Mutational analysis of a minibinder designed against a bacterial 2'-5' RNA ligase family protein

The target was a bacterial protein of the 2'-5' RNA ligase family. Its binding site comprised an exposed strand edge, neighbouring loops and the face of a helix.

Target sequence: MPLHSLDLVFSPAHDAAIRERWDALERAGLPNLARHRGSSNAPHVTVLSAPRFEESVLQRARELFGTLLPCTLPVTGLVVLGRGPWVLAEALAVPAAVLTAVEDLRALQTDGPEESRPWVPHVTLAKRMDGPTVARALEVLGASPAPEILEVTALRRWNPELRETTVEAP

Starting binder, 71 residues: MVLIVNVNLPDVDVVWVFRKRGGGWDVRVEVFSRRSGRLLRELRFFVRDEDLAELMENIGSEEFSIRVLER

This is the structural model for those sequences.
């Protein structure tokens, strides 16, 4: 069952900066997200996923992010997530107000794939990498600078059933 | 260059932080309680560049993480 998501998306300049990171992996023949086709394929930070969202959750998200956006998130390095095969991503720092807002939303959504884990803010570069592939990706990505910051301009809702996005905030 | 590896186990999260240093990586491993978020344990060591791929093969293994926790 594909999941709906609430995602933070970036200014055009920073969207392009992440797409260049995807493209660097693609040029090296490594897994990456540039190969995903579709107009909705964009760099993003997922704050919440669920089989569906109740309207009350969406209203709260609009309230919280209507006051927080736009904002700037520092890029702090690379992160791998999971237990293998790995997700490789840019790791982000977030202001306390953003962290609190995301945690508040996650507490409201009880039927999501919570996994009962703290939120690890990140921008995915590739999925389903094994360890040797991650090591190769580090060499490729280390050859050029990552963006130092990412400007977040909107909160977007993804509906996988309709294949539609909706801007929910600011 | 910084690499973070977040390993999710049933009762703890094990966070590895690799910081690049000539010929290898300075590694810090932190173990956090899932319930409280408190830091339970910290380990530090160095990993050579040639050993990183093998480490990454094992780093998500529950058995491997348990060995690290038992040190």
């Amino acid at each position: 069952m594909p999941l709906h998501s609430l995602d933070l998306v970036f200014s055009p300049a920073h969207d392009a900066a992440i797409r260049e990171r995807w493209d660097a992996l693609e040029r090296a023949g490594l897994p990456n997200l540039a190969r995903h086709r579709g107009s909705s394929n964009a760099p993003h930070v997922t704050v919440l996923s669920a089989p569906r969202f109740e309207e009350s959750v969406l209203q709260r998200a609009r309230e919280l992010f209507g006051t927080l956006l736009p904002c700037t998130l520092p890029v702090t390095g690379l992160v791998v997530l999971g237990r293998g095969p790995w997700v490789l991503a840019e790791a982000l720092a977030v202001p306390a107000a953003v962290l609190t807002a995301v945690e508040d939303l996650r507490a409201l959504q009880t039927d999501g794939p919570e996994e009962s884990r703290p939120w690890v803010p990140h921008v995915t570069l590739a999925k389903r990498m094994d360890g040797p592939t991650v090591a190769r990706a580090l060499e490729v990505l280390g050859a050029s600078p990552a963006p130092e910051i990412l400007e977040v301009t909107a909160l977007r809702r993804w509906n996988p059933e309709l294949r539609e996005t909706t801007v929910e905030a600011p | 260059m910084v690499l973070i590896v977040n390993v999710n186990l049933p009762d703890v999260d094990v966070v590895w932080v690799f910081r690049k240093r000539g010929g290898g990586w300075d590694v810090r491993v932190e173990v956090f309680s899932r319930r409280s978020g408190r830091l339970l344990r910290e380990l530090r060591f160095f990993v050579r560049d040639e050993d990183l791929a093998e480490l990454m093969e094992n780093i998500g293994s529950e058995e491997f993480s348990i060995r690290v926790l038992e040190r």

All structures and binding outcomes below were predicted computationally, and none was measured. Initially, the binder's first strand paired with the backbone of target L78 and V80, while its first helix lay against target W86, G131 and P132. Each round mutated the best design so far, termed the parent.

Round 1 combined R34V, in a loop, with E62W, in the second helix. Binder R34 had rested against the like-charged target R117, and E62 had formed a salt bridge with target R83. The predicted binding outlook was neutral, and the parent was retained. V34 only grazed the target and W62 made no lasting contact, so relief of repulsion may have offset the lost interactions.

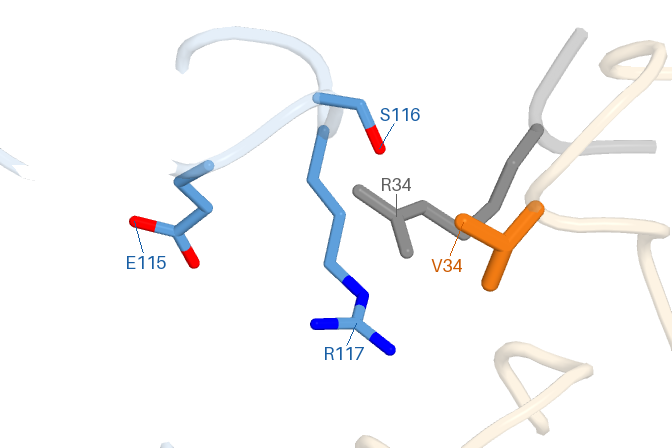
R34V is shown near target E115, S116 and R117, with the old side chain gray, the new one orange and target residues blue. Here and below, any dashes link polar atoms that lie close in one sampled model; the description keeps to bonds found in a majority of the models.

Round 2 introduced V2L and I4T in the first strand and E57L in the first helix. V2 and I4 had paired with the target strand, and E57 had touched target P132. Modelled binding showed parity with the parent, which was kept. These contacts all persisted, plausibly because backbone pairing tolerates different side chains.

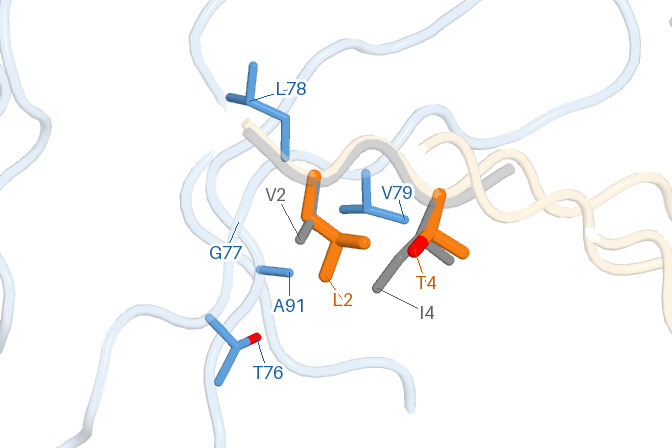
I4T and V2L are shown with target T76, G77, L78, V79 and A91.

Round 3 paired I4T with N6F in the first strand. Both original residues had hydrogen-bonded to the target backbone, and I4 had also touched target V79. Predicted affinity turned out higher, and both mutations were carried forward. T4 kept its backbone bonds, while F6 additionally settled against target V79, L81 and V120. Covering this hydrophobic patch with an aromatic ring was a plausible source of the gain, although N6F was not tested alone.

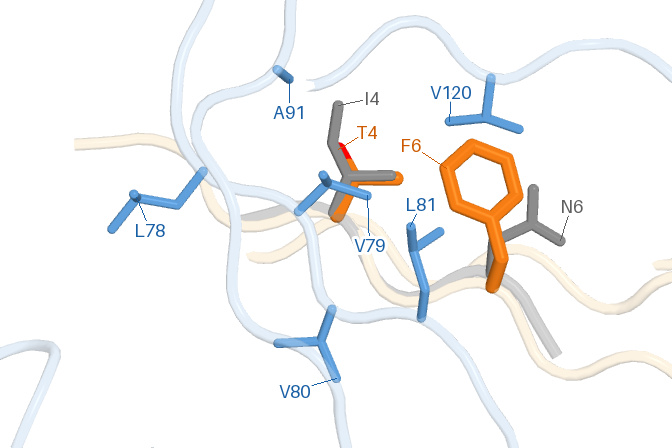
N6F and I4T are shown with target L78, V79, V80, L81 and V120.

Round 4 comprised M1K, L9F and E62D. The N-terminal M1 had lain against target L78 and L138, loop residue L9 had skimmed target R83 and R117, and E62 now lacked a stable partner. The set seemed to diminish predicted affinity and was discarded. F9 contacted target R83 and D62 formed a salt bridge with it, but K1 left both leucines. Losing that nonpolar contact may have outweighed the additions.

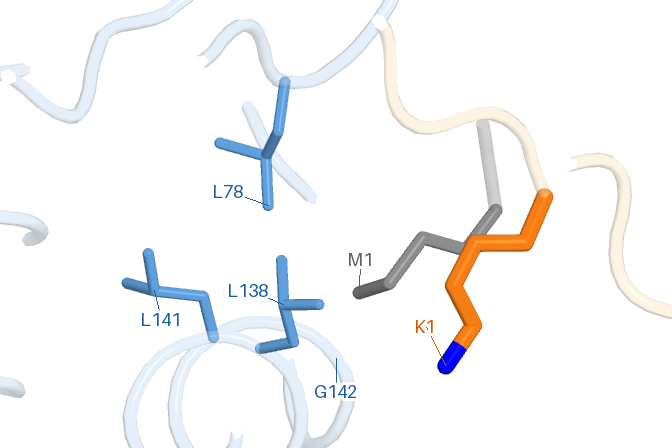
M1K is shown with target L78, L138, L141 and G142.

Round 5 placed L3F and N8R in the first strand. L3 had contacted target L78, V79, V80 and L138, and N8 had leaned on target R117. The variant was predicted to be superior to the parent and replaced it. F3 stayed against the two leucines, while R8 hydrogen-bonded to the backbone of target E115, R117 and P118. Arginine's reach and hydrogen-bond donors probably suited these carbonyls, though the two mutations' contributions were not separated.

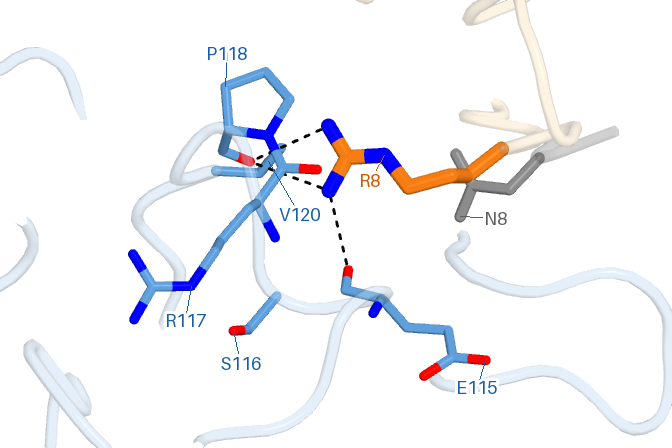
N8R is shown with target E115, S116, R117, P118 and V120.

Round 6 combined F6Q, second-strand D13I and first-helix G60S. F6 had covered target L81 and V120, D13 had brushed target P118, and the G60 backbone had bonded to target R83. The computed binding outlook was strongly negative, and the parent stood. I13 and S60 found contacts with target P118 and W86, respectively, but Q6 lost target V120 and the backbone bond to G82. A polar amide was probably a poor match for the hydrophobic patch.

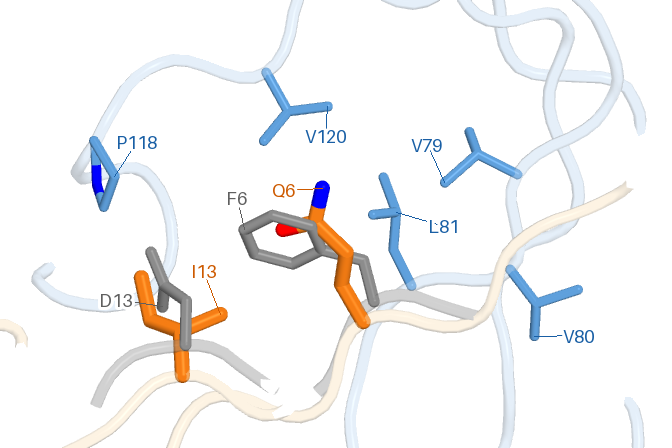
F6Q and D13I are shown with target V79, V80, L81, P118 and V120.

Round 7 tested F6H, R34K and first-helix I59Y. F6 had occupied the same patch, R34 had bonded to the backbone of target E114 and R117, and I59 had touched target W86. Predicted binding showed a large loss relative to the parent, and the set was dropped. No reliable bound arrangement emerged, so contacts could not explain the result.

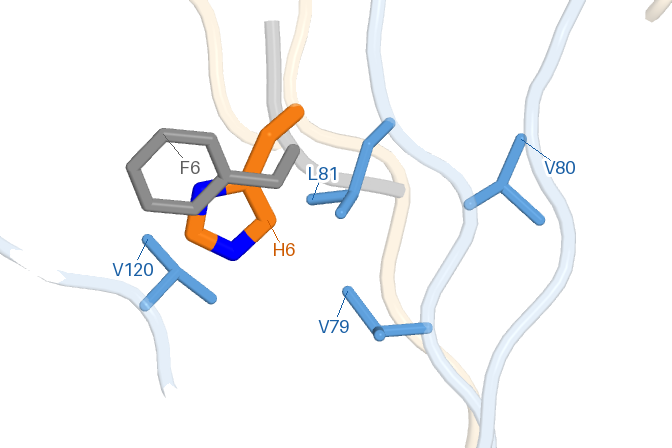
F6H is shown with target V79, V80, L81 and V120.

Round 8 introduced V2Y, R8N and second-helix E63D. V2 had lightly touched target L78, R8 had held the target backbone around E115 to P118, and E63 had no persistent contact. Computed affinity turned out lower, and the parent was kept. Y2 bonded to the backbone of target T76, but N8 merely rested on target R117, and binder R34 also lost its hydrogen bonds. Asparagine was probably too short to replace arginine.

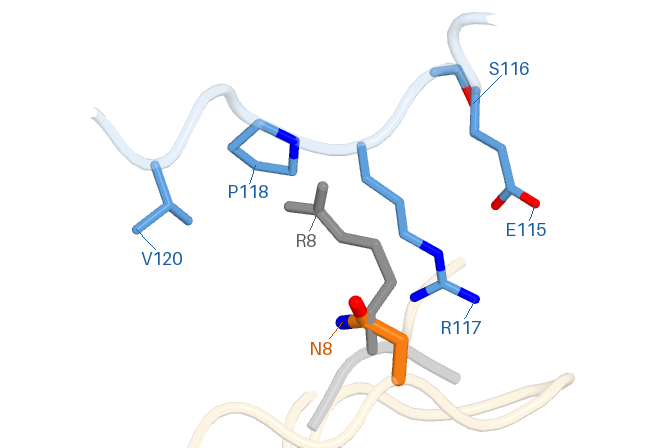
R8N is shown with target E115, S116, R117, P118 and V120.

Round 9 joined R8H to first-helix L52I. R8 had made the same hydrogen bonds, and L52 had only just reached target A135. The pair seemed to diminish modelled affinity sharply and was not adopted. I52 sat more firmly on target A135 and H8 bonded to target R117, but the bonds to target E115 and P118 were gone. Histidine apparently could not span this segment either.

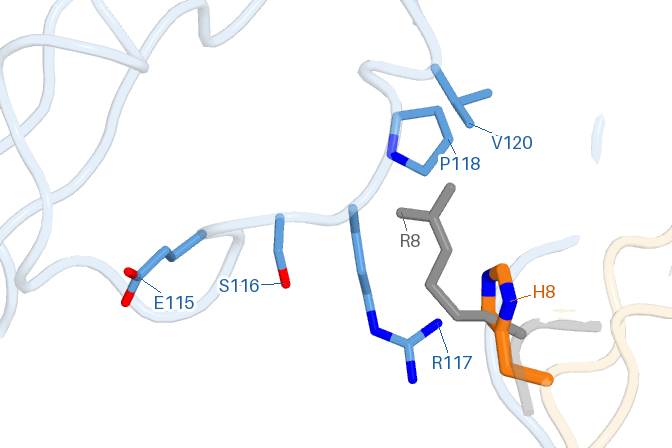
R8H is shown with target E115, S116, R117, P118 and V120.

Round 10 comprised T4V and the first-helix mutations M56I and I59A. T4 had paired with the target strand beside V79, M56 had touched target W86 and G131, and I59 had also met W86. The variant was expected to bind better than the parent and succeeded it. V4 and A59 preserved the earlier contacts, while I56 additionally reached target V134. A branched hydrophobic residue may have fitted better between target strand and helix, but no mutation was isolated.

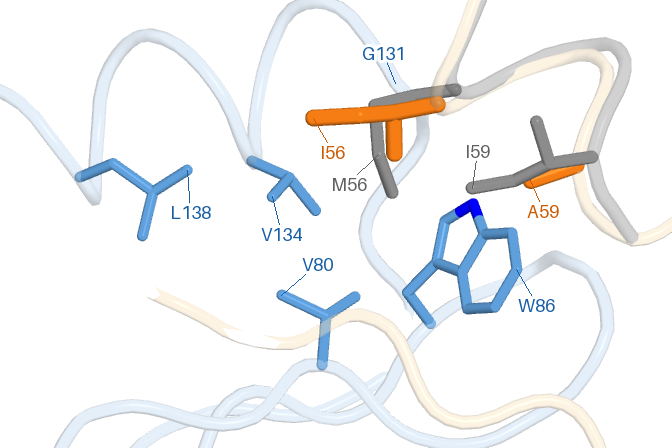
M56I and I59A are shown with target V80, W86, G131, V134 and L138.

Round 11 tested M1R, R34L and first-helix A53V. M1 had contacted target L138 and G142, R34 the backbone of target E114 and R117, and A53 target P132. The modelled binding outlook was neutral, leaving the parent in place. V53 added contact with target G131, whereas R1 made only glancing contacts and both L34 and binder R8 gave up hydrogen bonds. The contacts did not clearly explain why this cost so little.

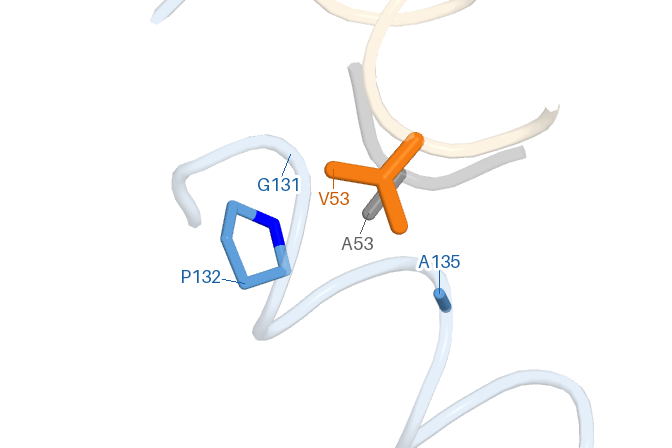
A53V is shown with target G131, P132 and A135.

Round 12 combined R8N, G23D and A53E. R8 had engaged target E115, R117 and P118, loop residue G23 had no stable contact, and A53 had adjoined target P132. Computed binding showed a loss relative to the parent, which was retained. D23 remained unengaged and E53 stayed on target P132, while N8 again lacked arginine's hydrogen bonds, making position 8 the likeliest cause.

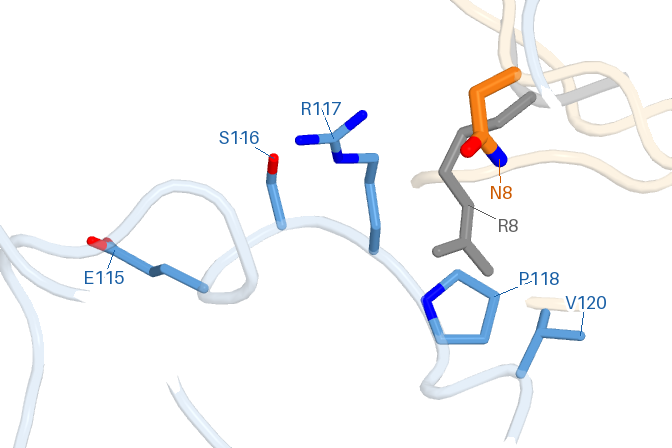
R8N is shown beside target E115, S116, R117, P118 and V120.

Round 13 paired F6L with I56Q. F6 had covered target L81 and V120, and I56 had contacted target W86, G131 and V134. Predicted affinity turned out much lower, and neither mutation was kept. L6 retained the same partners, while Q56 lost target G131 and binder A59 lost target W86. Leucine's smaller surface, a polar amide in nonpolar surroundings, or both could have been responsible.

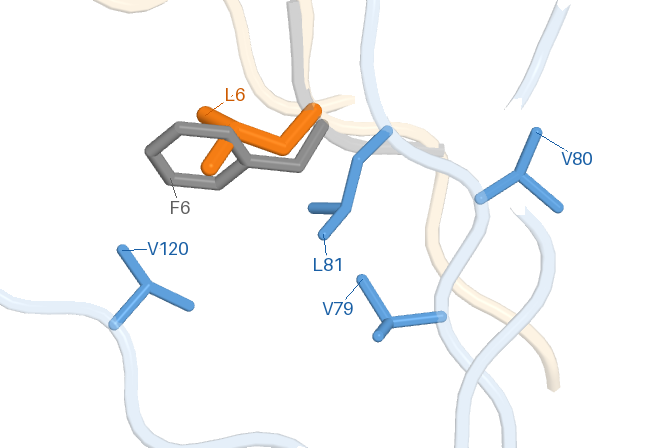
F6L is shown with target V79, V80, L81 and V120.

Round 14 altered the first helix with I56V, E57L and A59S. I56 and A59 had both met target W86, and E57 had bonded to the backbone of target G131, near the like-charged D130. The set seemed to reduce predicted affinity greatly and was discarded. All three new residues made only faint contact. Since E57L had been tolerated in round 2 on a different parent, the shorter V56 or polar S59 may have loosened the helix, although the lost hydrogen bond could also have mattered.

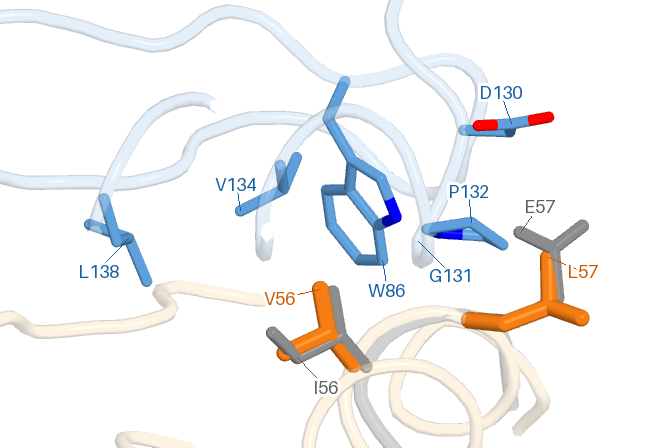
I56V and E57L are shown with target W86, D130, G131, P132 and V134.

Round 15 introduced L9F, E57D and second-helix S65T. L9 had touched target R83, E57 had bonded to target G131 near D130, and S65 had no lasting contact. The variant was predicted to be superior to the parent and was adopted. F9 remained on target R83, and T65 stayed unengaged. D57 kept the bond to target G131, gained one to W86 and no longer crowded D130. The shorter carboxylate was plausibly better placed, though its effect was not isolated.

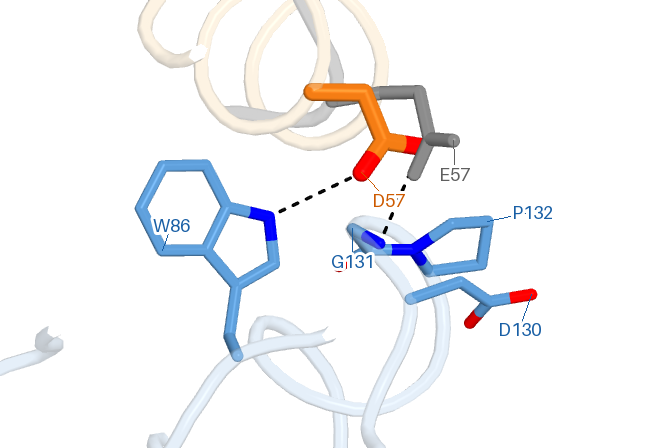
E57D is shown with target W86, D130, G131 and P132.

The round 15 variant was the best overall and was predicted to bind far better than the starting design. It carried L3F, I4V, N6F, N8R, L9F, M56I, E57D, I59A and S65T.

Final sequence: MVFVVFVRFPDVDVVWVFRKRGGGWDVRVEVFSRRSGRLLRELRFFVRDEDLAELIDNAGSEEFTIRVLER

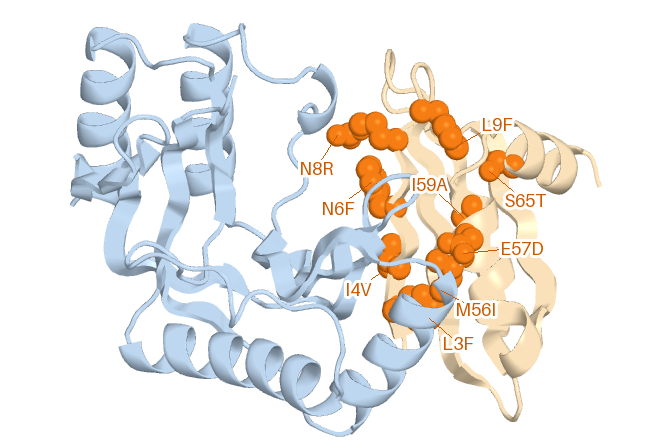
The final complex is shown with the target pale blue, the binder pale orange and side chains that differ from the start as orange spheres.

Overall, the predictions favored a binder strand paired with target L78 and V80 through positions 4 and 6, and lined with nonpolar side chains. These included M1 and F3 near target L138, V5 and V7 against target W86, and phenylalanine at position 6 over target L81 and V120. They also favored arginine at position 8, reaching the backbone of target E115, R117 and P118. In the first helix, the preferred residues were isoleucine at 56, against target W86 and V134, and aspartate at 57, bonded to target W86 and G131. Binder position 34 appeared more tolerant. Because mutations were always combined, individual preferences remained inferences, but the predictions argued against polar or smaller residues in place of F6 and I56, and against shorter ones in place of R8.